The target was a NIPSNAP domain-containing protein from Pantoea: MTFRLDEHLHNRMDKMKQVRIYTLKDSQSAEIYFHKHWPRHRVSLPAFDIYVNDVYLGENCQVIATVTYQEGADIQAINQKYMSSEAFMSDMKGFDMSSILRVDEITIKETLF

Starting antibody Fv, with heavy chain (HC) and light chain (LC) each numbered sequentially: VH: QVQLQESGPGLVKPSETLSLTCTVSGFSISGYWWHWVRQAPGKGLEWLGVINTFRFTNYNTPFTSRLTISVDTSKNQFSLKLSSVTAADTAVYYCARDDSDALDHWGQGTLVTVSS VL: EIVLTQSPDFQSVTPKEKVTITCRASQSVLDYLHWYQQKPDQSPKLLIKHASTLESGIPSRFSGSGSGTDFTLTINSLEAEDAATYYCQQDFRLPDTFGQGTKLEIK

All structures and changes in binding described here were predicted, not measured.

## Design 1: LC Arg93 to Tyr

Introducing LC Arg93 to Tyr gave no real shift in predicted binding from the starting design, which remained the incumbent. In CDR-L3, the arginine had rested against target His35 and hydrogen-bonded to it. Tyrosine kept the packing without the hydrogen bond, suggesting that the bond contributed little.

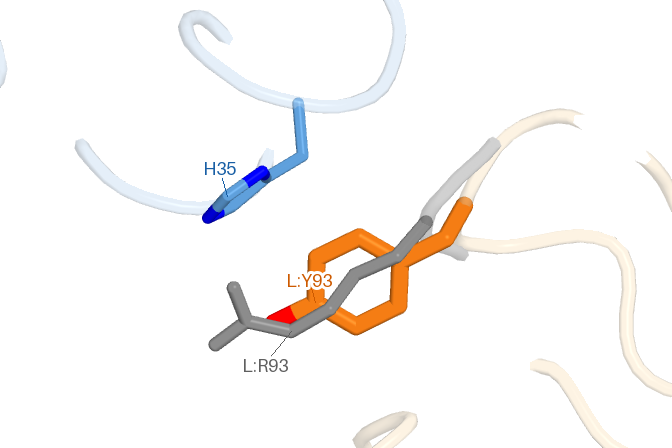
LC Arg93 to Tyr beside target His35, with the old side chain in gray, the new one in orange and the target in blue. In every panel, a dashed line is a polar contact in that particular model; the text counts only contacts that most of the models share.

## Design 2: HC Phe54 to Gly

The HC Phe54 to Gly variant was predicted to bind far less tightly than the incumbent and was dropped. This CDR-H2 phenylalanine had covered target Glu86, Ala87 and Ser90. The variant could not be placed reliably on the target, so its contacts offered no explanation. Glycine lacks a beta carbon and frees the backbone, which may have unsettled the loop.

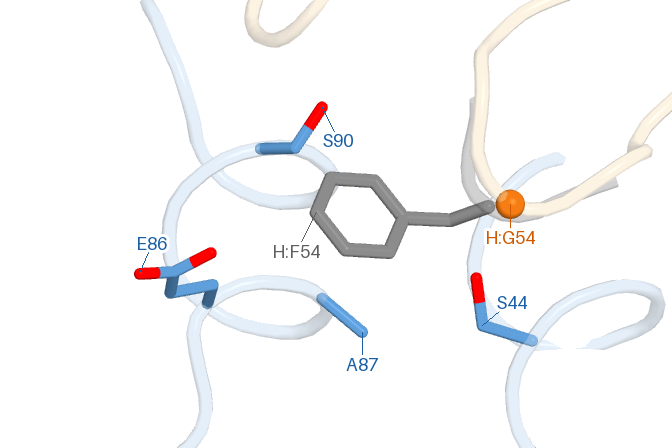
HC Phe54 to Gly, laid onto the earlier design's pose, with target Ser44, Glu86, Ala87 and Ser90.

## Design 3: LC Phe92 to Leu

In the LC Phe92 to Leu variant, the modelled interaction was strengthened, and this design became the incumbent. The CDR-L3 ring had lain along a target helix, touching Glu31, Ile32, His35 and Lys36. Leucine kept only target Ile32 and His35, and HC Asp101 lost its salt bridge to target Arg40. These losses did not explain the gain, though a smaller aliphatic side chain may have fitted the helix more comfortably.

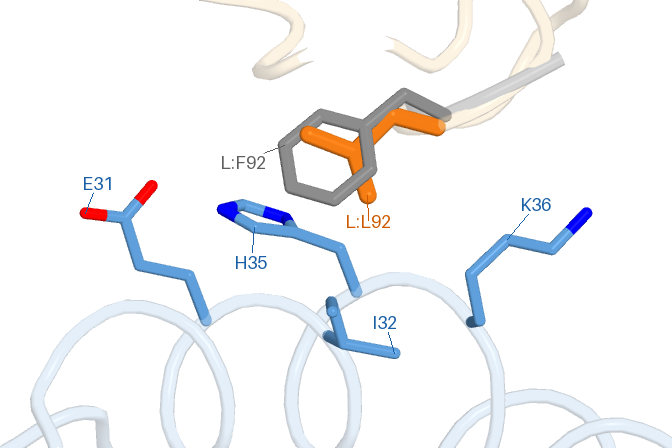
LC Phe92 to Leu with target Glu31, Ile32, His35 and Lys36.

## Design 4: HC Phe56 to Gln

HC Phe56 to Gln underperformed the incumbent in predicted binding and was not kept. From CDR-H2, phenylalanine had pressed against target Pro39, Arg40 and Val43, whereas glutamine met Val43 and Ser44. A polar amide was probably a poorer cover than the ring for this partly hydrophobic stretch of helix.

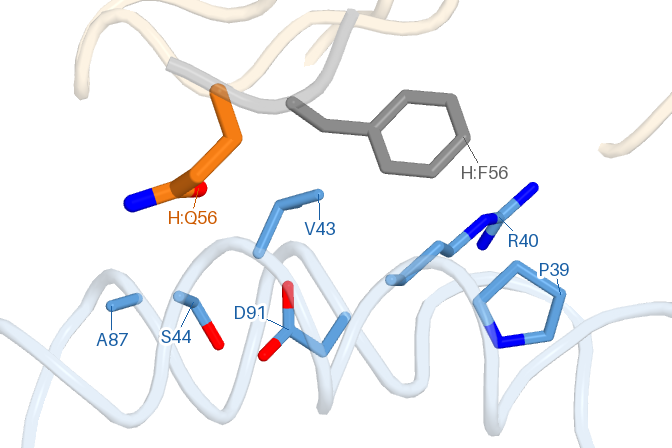
HC Phe56 to Gln with target Pro39, Arg40, Val43, Ser44, Ala87 and Asp91.

## Design 5: LC Arg93 to Lys

Computed binding for LC Arg93 to Lys was essentially unaltered, and the incumbent stood. Lysine retained the positive charge and the packing against target His35 but gave up the hydrogen bond. As with tyrosine, that bond appeared dispensable.

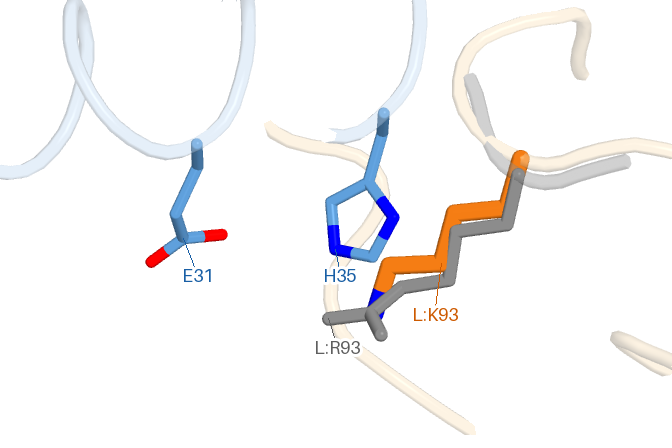
LC Arg93 to Lys with target Glu31 and His35.

## Design 6: LC Asp91 to Glu

The predicted outcome of LC Asp91 to Glu was no appreciable change in engagement, so aspartate stayed. At this CDR-L3 position, either acid formed both a salt bridge and a backbone hydrogen bond with target Lys36. The site seemed to accommodate the extra methylene without gaining from it.

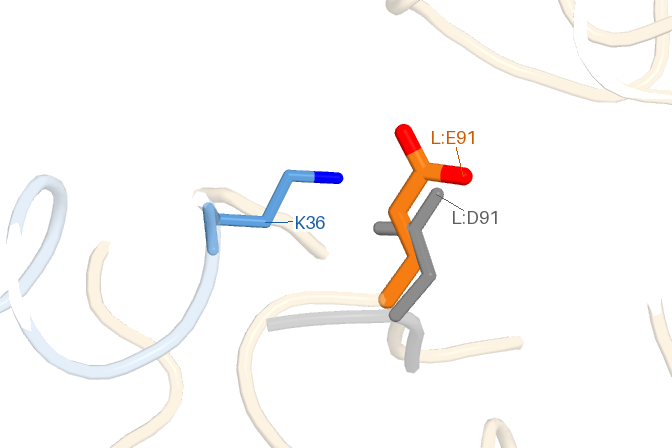
LC Asp91 to Glu with target Lys36.

## Design 7: HC Asp99 to Glu

Introducing HC Asp99 to Glu left predicted binding about where it was, and the incumbent was retained. The CDR-H3 aspartate had formed a salt bridge with Lys93 in a target loop, while glutamate only grazed that lysine. The bridge may have been worth little, as is common when water competes for both charges.

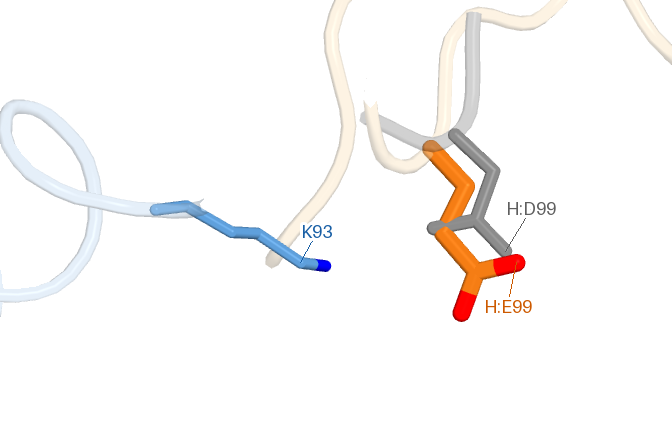
HC Asp99 to Glu with target Lys93.

## Design 8: LC Leu30 to Phe

The LC Leu30 to Phe variant was expected to bind about as tightly as the incumbent and was not carried forward. Both side chains reached from CDR-L1 to target Gln28, Glu31 and Ile32. The larger ring found no new partner, so leucine apparently covered this patch well enough.

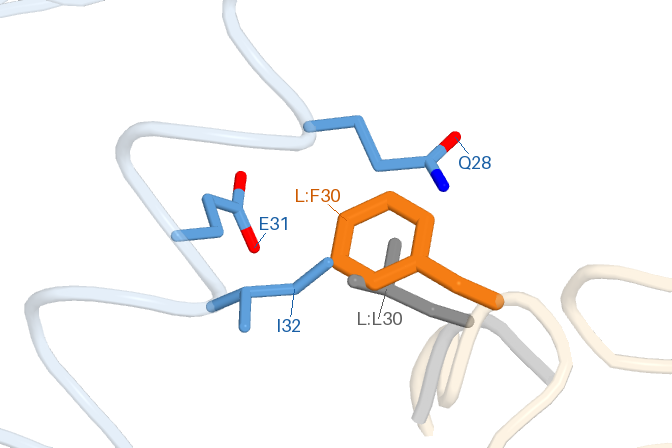
LC Leu30 to Phe with target Gln28, Glu31 and Ile32.

## Design 9: HC Asn58 to Leu

With HC Asn58 to Leu, the modelled interaction was strengthened, and the mutation joined LC Leu92 in a new incumbent. The CDR-H2 asparagine had made no lasting contact with the target. Leucine settled against target Pro39 and Val43, plausibly burying their nonpolar surfaces. Elsewhere, HC Trp33 gained a hydrogen bond to the backbone of target Ser90, and HC Phe56 reached target Ala47.

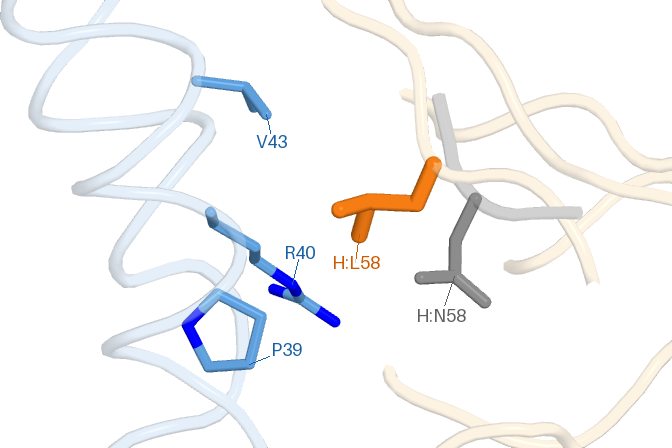
HC Asn58 to Leu with target Pro39, Arg40 and Val43.

## Design 10: LC Arg93 to Asp

LC Arg93 to Asp fell far short of the incumbent in predicted binding and was rejected. In this incumbent, the arginine had formed a salt bridge with target Glu31 as well as contacting target His35. Aspartate kept the histidine packing and hydrogen bond but lost the bridge. Since neutral tyrosine had been tolerated earlier, repulsion from target Glu31 was a likelier cause than the missing positive charge. New packing of HC Tyr32 on target Lys93 and a salt bridge from HC Asp98 to target Arg40 did not compensate.

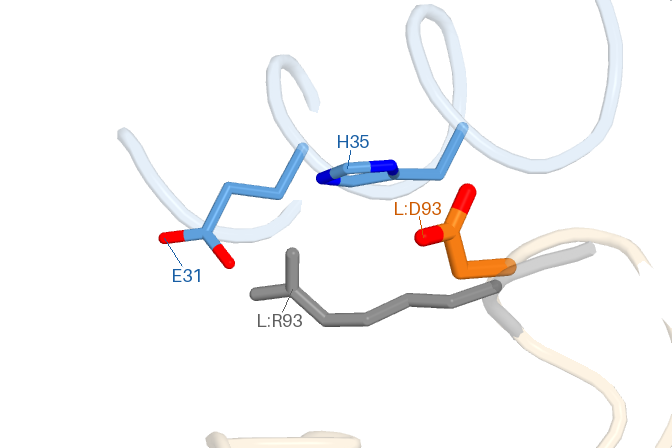
LC Arg93 to Asp with target Glu31 and His35.

## Design 11: HC Phe54 to Ala

Computed binding for HC Phe54 to Ala was tighter, making this design the incumbent. Alanine touched only target Glu86, giving up the ring's contacts with Ala87 and Ser90. Meanwhile, HC Thr53 gained a hydrogen bond to target Glu86, HC Trp33 came to rest against target Ser90, and HC Asn52 exchanged its hydrogen bond to that serine for packing. Removing the ring may have let these neighbours sit closer, while alanine restrained the backbone in a way that glycine had not.

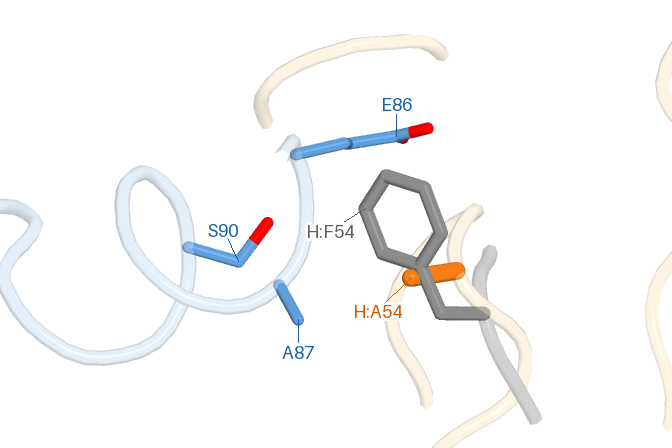
HC Phe54 to Ala with target Glu86, Ala87 and Ser90.

## Design 12: HC Ser100 to Pro

The outcome of HC Ser100 to Pro for predicted engagement was essentially no change, and serine was retained. The CDR-H3 serine had only brushed target Lys93 and Gly94. Proline packed against both, and HC Tyr32 also met target Lys93. The added contact with this target loop brought no evident benefit.

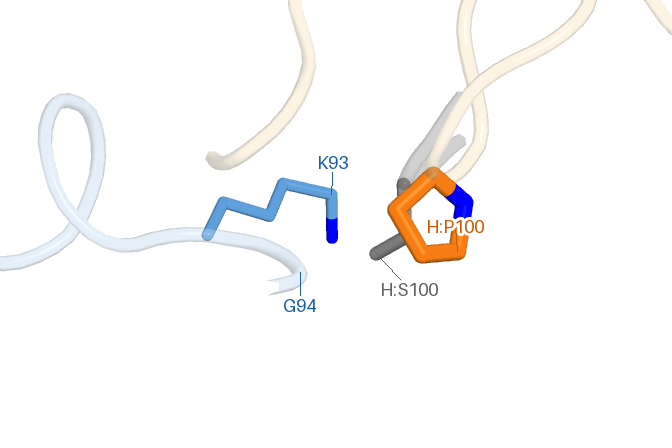
HC Ser100 to Pro with target Lys93 and Gly94.

## Design 13: HC Leu58 to Ala

Introducing HC Leu58 to Ala brought a steep decline in predicted binding, so leucine stayed. Alanine lost the hold on target Pro39 and Val43 and found no stable replacement. Also lost were the hydrogen bonds from HC Trp33 to the target Ser90 backbone and from HC Thr53 to target Glu86, along with the packing of HC Asn52 on target Ser90. New contacts of HC Trp33 with target Lys93 and HC Phe56 with target Arg40 did not make up the difference. Taken with the asparagine result, this suggested that the position needed both reach and hydrophobicity.

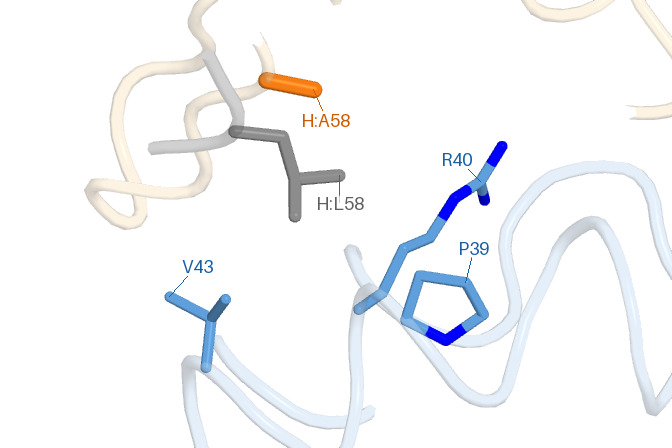
HC Leu58 to Ala with target Pro39, Arg40 and Val43.

## Design 14: LC Arg93 to Lys

The LC Arg93 to Lys variant, now carrying HC Ala54 and Leu58, was predicted to bind about as tightly as the incumbent and was not adopted. Lysine again lay against target His35 without arginine's hydrogen bond. The heavy-chain mutations had apparently not altered this tolerance.

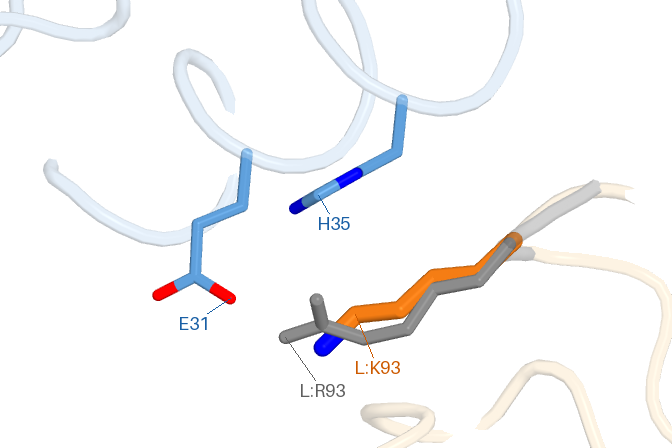
LC Arg93 to Lys beside target Glu31 and His35.

## Design 15: HC Phe56 to Lys

In the HC Phe56 to Lys variant, the modelled interaction was weakened, and the incumbent stood. Here the ring had spanned target Val43, Ser44, Ala47 and Ala87. Lysine kept Val43 and Ser44 but missed both alanines, and HC Ala54 lost contact with target Glu86. Like glutamine, a flexible chain with a polar tip seemed a poor substitute for a broad nonpolar ring.

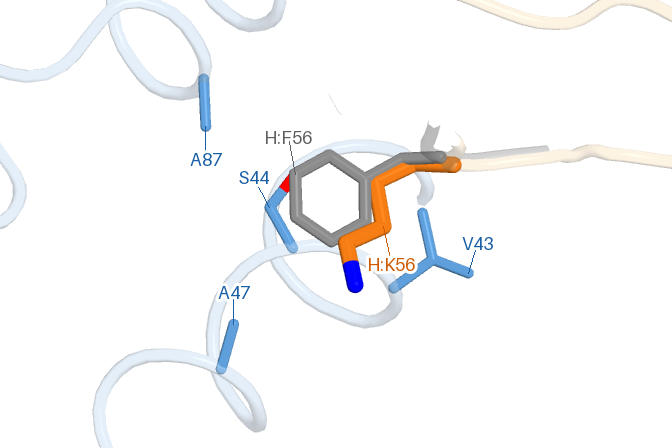
HC Phe56 to Lys with target Val43, Ser44, Ala47 and Ala87.

## What the predictions favored

The best design overall carried LC Phe92 to Leu, HC Asn58 to Leu and HC Phe54 to Ala. It ranked far above the start in predicted binding, and its interface was modelled with confidence.

Its sequence was: VH: QVQLQESGPGLVKPSETLSLTCTVSGFSISGYWWHWVRQAPGKGLEWLGVINTARFTLYNTPFTSRLTISVDTSKNQFSLKLSSVTAADTAVYYCARDDSDALDHWGQGTLVTVSS VL: EIVLTQSPDFQSVTPKEKVTITCRASQSVLDYLHWYQQKPDQSPKLLIKHASTLESGIPSRFSGSGSGTDFTLTINSLEAEDAATYYCQQDLRLPDTFGQGTKLEIK

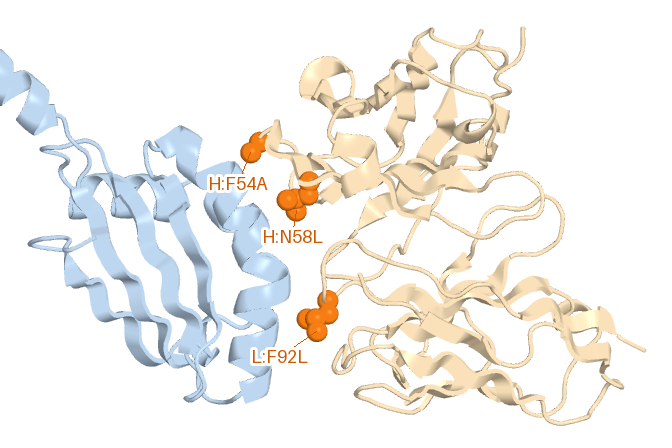
The whole final complex, with the target in pale blue, the binder in pale orange and the side chains that differ from the start as orange spheres.

The predictions favored hydrophobic cover for the target helix bearing Pro39, Val43 and Ala47, supplied by leucine at HC 58 and phenylalanine at HC 56. At HC 54 they favored a small side chain, alanine, with HC Trp33, Asn52 and Thr53 engaging the target around Glu86 and Ser90.

Along target Gln28 to Lys36, they preferred leucine to phenylalanine at LC 92 and accepted either at LC 30. Either acid served at LC 91 opposite target Lys36, which also met the unmutated LC Tyr32 and HC Asp101. LC 93 accepted arginine, lysine or tyrosine against target His35. The mutations at HC 99 and 100, facing the target Lys93 loop, made little difference.

The predictions disfavored glycine at HC 54, polar or charged replacements for the ring at HC 56, a short or polar side chain at HC 58, and an acid at LC 93 near target Glu31.